Designing a minibinder against a DUF1059 domain-containing protein

The target was a DUF1059 domain-containing protein from Chloroflexota.

Target sequence: MVQMEHVLNGPNQYDGAVTYYPKFRRGDAMAKTYACRDVGADCDWKTSGATVDEVMATVGEHAAQVHPTIELTPELMATVRSVIKDE

Starting binder: MSEVDKLAIRLKRILEESENPEAAGSNMIKQLDAMKAEAKSGEKKEKYDKVIDEIEKIIDKKLNS

The two are predicted to dock like this:
Amino acid sequence: MVQMEHVLNGPNQYDGAVTYYPKFRRGDAMAKTYACRDVGADCDWKTSGATVDEVMATVGEHAAQVHPTIELTPELMATVRSVIKDE
Amino acid sequence: MSEVDKLAIRLKRILEESENPEAAGSNMIKQLDAMKAEAKSGEKKEKYDKVIDEIEKIIDKKLNS
Repeated sequence: MVQMEHVLNGPNQYDGAVTYYPKFRRGDAMAKTYACRDVGADCDWKTSGATVDEVMATVGEHAAQVHPTIELTPELMATVRSVIKDE
Repeated sequence: MSEVDKLAIRLKRILEESENPEAAGSNMIKQLDAMKAEAKSGEKKEKYDKVIDEIEKIIDKKLNS
């Protein structure tokens, strides 16, 4: 029990000898992934995130920049949500 | 099955569940027209046109039933 306080260091404080973020980014099997091609767009863009809501936000930003003529309607957003995959 | 074919299935499901199919269908047609304009092949543009026609028929059926 007392040892729990020391081992509950914050997640961003792994052993100070090896604190590398890139190694286990997308590889932790909790990634939600989206591809524009999966909603039928002629676009190769893809993104990943930890949650559906994070991916939805990133998709909205991409569409605003790259697909400004595609209106972000509730129906489009539902379609985007339906094609997000668990990786 | 192509990406546009898969999209059509999803859109039809959303439309069947919609409380306002005229508004939902109009939004879907705007989306499909914009995607068609971005598509590079005539074959893909024809697929978008086919889906638009299918959505219009569903809306018409729901409004006339």

Every structure and outcome described here was computed, and none was measured.

The first step, I14->V + Y48->K in the binder, was a probable large impairment. I14 had rested against the target's A78, and Y48 had hydrogen-bonded to the backbone of the target's G40. The variant could not be placed reliably on the target, and the starting design remained the current lead.

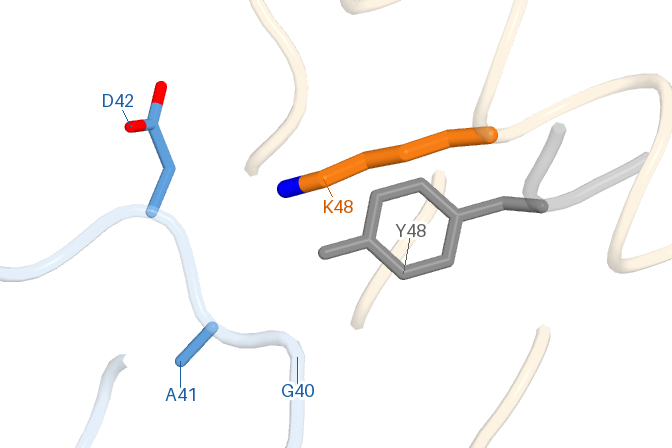
Y48->K overlaid on the earlier pose near target G40, A41 and D42, with the old side chain gray, the new one orange and target residues blue. Each close-up shows one of several predicted models, with close polar atoms joined by dashes; the description keeps to bonds found in a majority of the models.

For R10->E + K44->E, the model expected binding to fall sharply. R10 had lain against the target's V83, while K44 sat near the like charge of target R37. Reversing the charge at 44 could in principle have eased that repulsion, but the double change gave no dependable pose and was dropped.

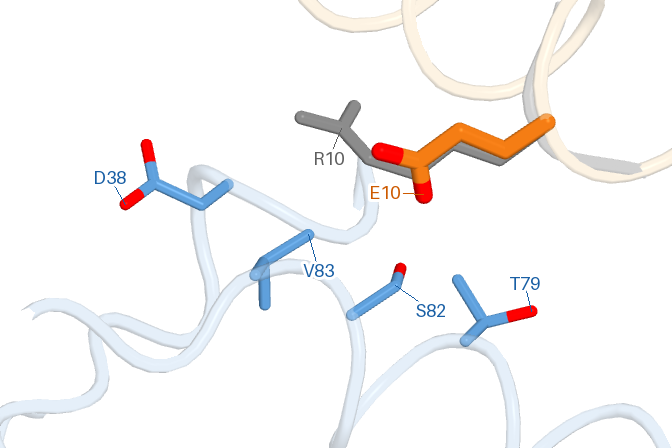
R10->E overlaid on the earlier pose near target D38, T79, S82 and V83.

L7->I + A39->S likely made a much poorer binder than the current lead. Binder L7 had packed against target V39, and binder A39, in a loop, only grazed target D42. Isoleucine branches closer to the backbone than leucine and may have fitted badly, though no trustworthy complex emerged to show it.

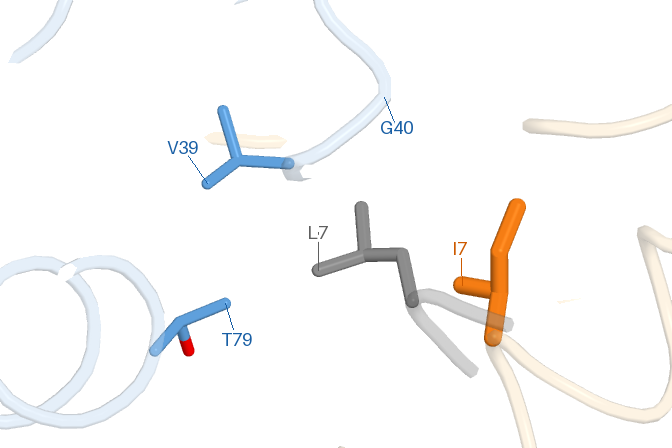
L7->I overlaid on the earlier pose near target V39, G40 and T79.

The E3->R + K44->R variant was predicted to be far better able to bind the target. R3 still leaned on target R37, despite their like charges, and added a salt bridge to D38. R44 hydrogen-bonded to the backbone of the target's G40 and A41 and lay against D42, plausibly because arginine's broad tip can reach several acceptors. Binder A34 also gained contact with target T69, and binder M35 with target A41. Both changes entered the current lead.

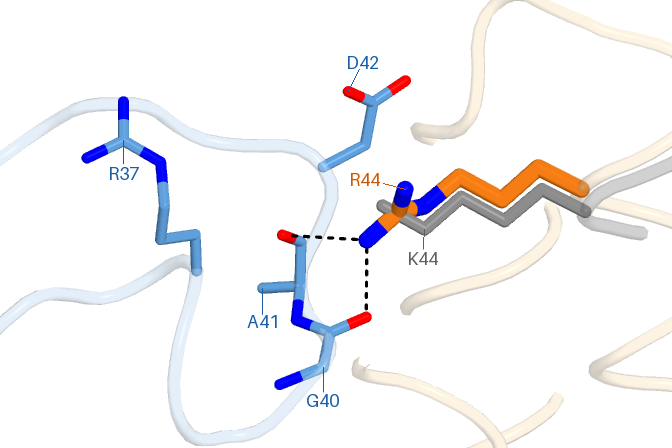
K44->R beside target R37, G40, A41 and D42.

M35->L + E38->Q was a probable severe impairment. The pair altered the binder's new contact with target A41 and the glutamate that lay against and hydrogen-bonded to target H67. Conservative as both changes looked, the model found no convincing arrangement, and neither was kept.

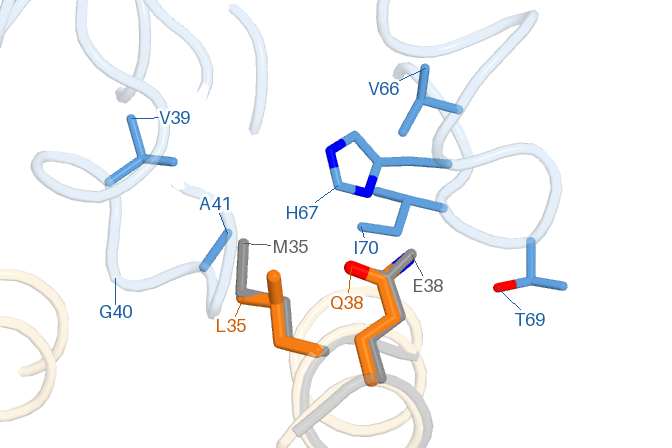
M35->L + E38->Q overlaid on the earlier pose near target V39 to A41, V66, H67, T69 and I70.

With R3->K + K30->I, binding was expected to drop steeply. R3 had formed a salt bridge with target D38, and K30 with target E71. Isoleucine cannot pair with a carboxylate, which may have been the cost, but the binder's position became too uncertain to tell. The current lead stood.

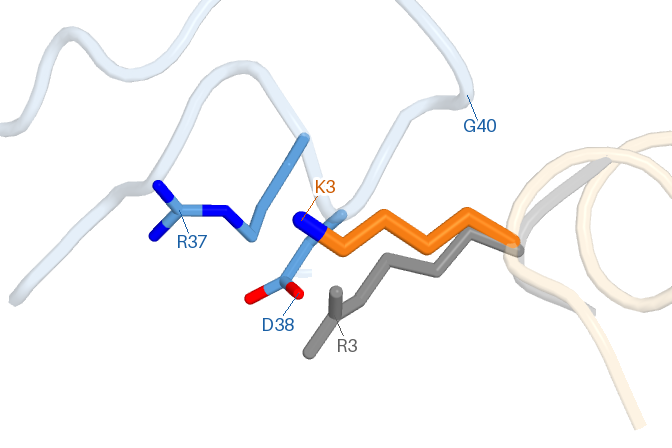
R3->K overlaid on the earlier pose near target R37, D38 and G40.

R3->Q + L7->F likely gave a far weaker binder than the current lead. Q3 stayed against target R37 but lost the bridge to D38. F7 kept leucine's contacts with target V39 and G40 and extended to L76 and T79, while binder M35 reached target I70. Wider contact thus did not mean better predicted binding, and the pair was discarded.

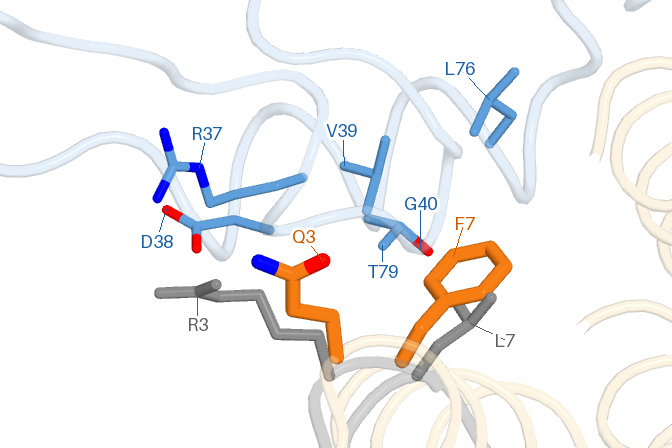
R3->Q + L7->F beside target R37 to G40, L76 and T79.

The L7->M + R44->M variant was predicted to be much less able to bind, and it had no reliable pose. L7 had fitted against target V39 and G40. Methionine at 44 could not donate arginine's hydrogen bonds to the target's G40 and A41 backbone, a plausible reason for the decline, though the change at 7 may have shared in it.

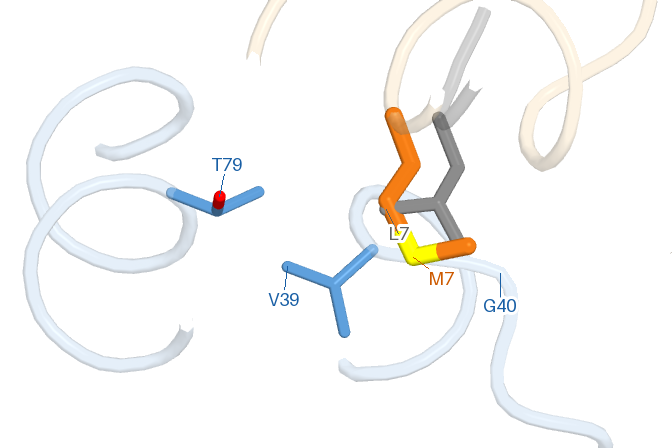
L7->M near target V39, G40 and T79.

L11->K + E38->L was a probable major setback, again with no settled complex. L11 had only brushed target T79, so lysine put a charge at what had been a marginal, greasy contact. Leucine at 38 had no way to continue the hydrogen bond to target H67. Neither was retained.

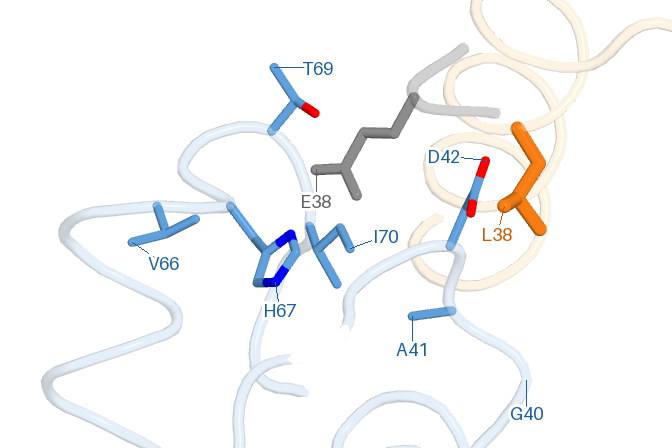
E38->L overlaid on the earlier pose near target G40 to D42, V66, H67, T69 and I70.

For R3->N + E38->Q, the model expected a large fall in binding. N3 traded the bridge to target D38 for hydrogen bonds to the R37 and A41 backbone. Q38 kept hold of target H67 and added a bond to the V66 backbone. Binder R10 and Q31 gained hydrogen bonds too, while M35 left target A41. The new bonds perhaps could not make up for the lost charges and packing, and the current lead was unchanged.

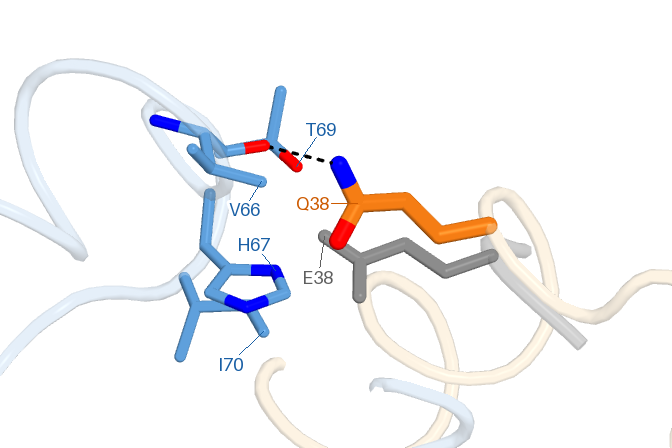
E38->Q beside target V66, H67, T69 and I70.

R13->A + K30->R likely made a better binder than the current lead, and both changes were carried forward. Position 13 had no lasting contact with the target before or after, and R30 kept lysine's salt bridge to target E71. Arginine may have paired better with that carboxylate, or alanine may have suited the first helix; the contacts themselves did not explain the gain.

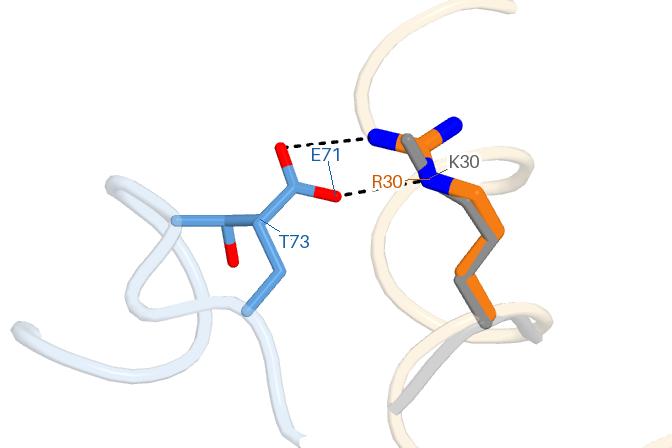
K30->R beside target E71 and T73.

The N27->T + R30->S variant was predicted to be far less able to bind. N27 had nestled against target T73 and E75, hydrogen-bonding to the latter, and R30 had bridged to E71. The shorter side chains probably fell short of these acidic residues. No credible pose remained, and the pair was set aside.

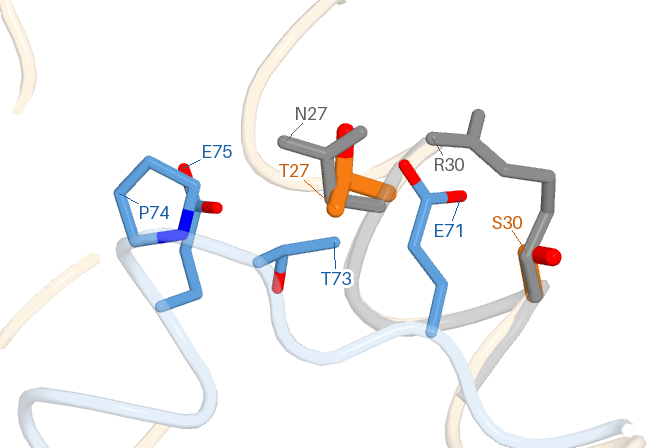
N27->T + R30->S near target E71, T73, P74 and E75.

R3->D + Q31->V was a probable improvement. D3 gave up the bridge to target D38 but turned a like-charge encounter with R37 into a salt bridge, and also touched G40. V31 met target L76 as glutamine had, now with a wholly nonpolar side chain suited to leucine. Either could have helped, even though binder R44 now sat near the like charge of target R37. This became the current lead.

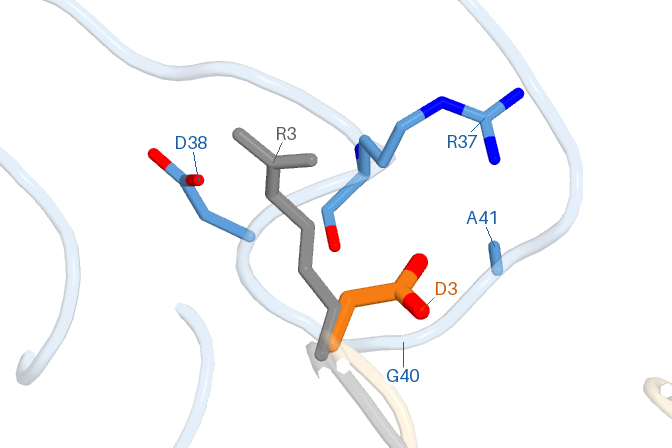
R3->D beside target R37, D38, G40 and A41.

With A34->V + E38->N, the model expected binding to decline steeply and could not place the binder with confidence. A34 had sat against target T69 and I70, where valine may have been too bulky. Asparagine, shorter and neutral, may have missed glutamate's hold on target H67. Both were dropped.

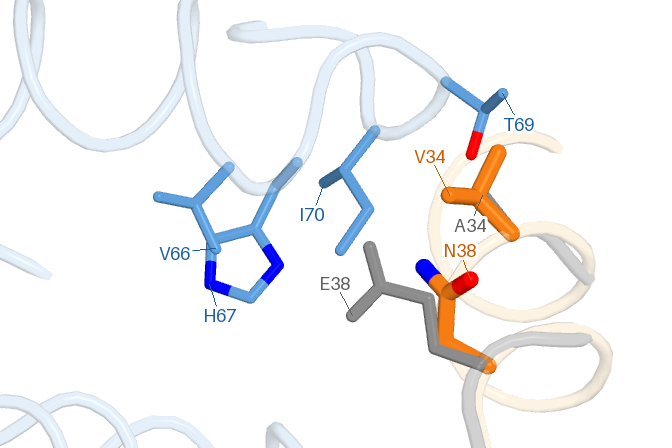
A34->V + E38->N overlaid on the earlier pose near target V66, H67, T69 and I70.

I9->E + A34->I likely gave a much poorer binder than the current lead. Position 9 stayed clear of the target, and I34 touched target T69 and I70 as alanine had, but binder I14 lost contact with target E75. Extra bulk may have shifted the binder, or E9 may have unsettled its fold.

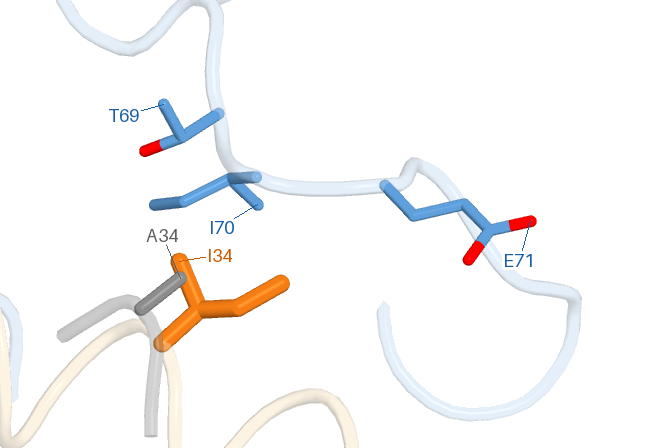
A34->I beside target T69, I70 and E71.

The A34->G + Y48->E variant was predicted to be much less able to bind, with no dependable pose. Glycine removed the methyl group facing target T69 and I70 and tends to loosen helices. Glutamate replaced the tyrosine that had bonded to the target's G40 backbone. Neither change was kept.

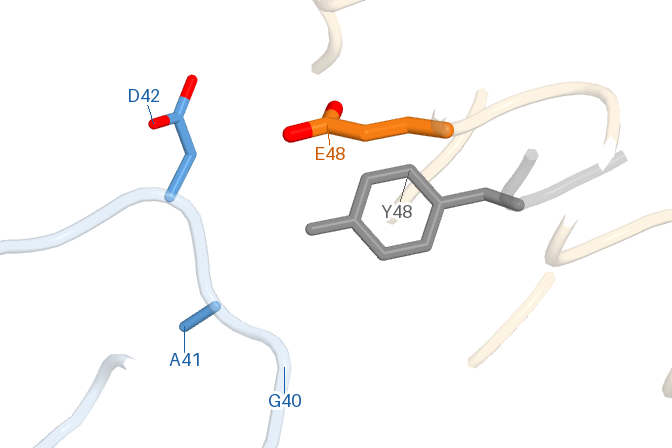
A34->G + Y48->E overlaid on the earlier pose, showing position 48 near target G40, A41 and D42.

The best design overall was the one reached with R3->D + Q31->V. It differed from the start by E3->D + R13->A + K30->R + Q31->V + K44->R, had a confidently modelled interface, and was predicted to bind far better.

Final binder: MSDVDKLAIRLKAILEESENPEAAGSNMIRVLDAMKAEAKSGERKEKYDKVIDEIEKIIDKKLNS

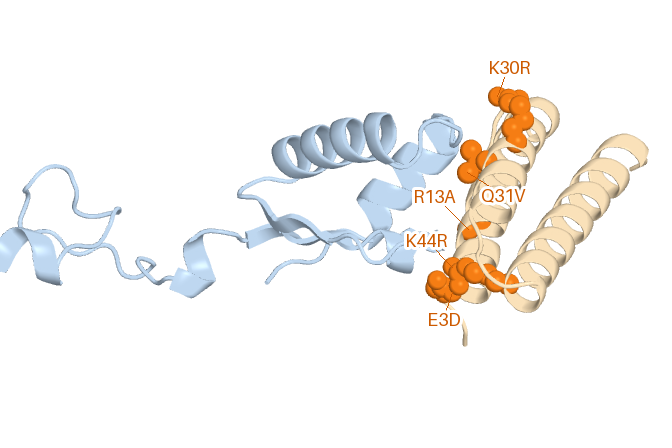
The whole final complex, with the target pale blue, the binder pale orange and side chains that differ from the start as orange spheres.

Because changes always came in pairs, the preferences at single positions remained inferences. Along the target's R37 to D42 stretch, the predictions favored a charged binder residue at 3, able to pair with R37 or D38, leucine at 7 against V39, and R44 and Y48 to bond to the backbone around G40. Along the target's H67 to L76 stretch, they favored binder E38 at H67, a small A34 against T69 and I70, a positive side chain at 30 for E71, N27 at E75 and a compact nonpolar V31 on L76. Binder R10, I14 and M35 added packing against target V83, E75 and A41.

The predictions argued against removing the charge at binder positions 3, 30 or 38, enlarging or removing the side chain at 34, and replacing L7 or Y48, even where a substitute made additional contacts.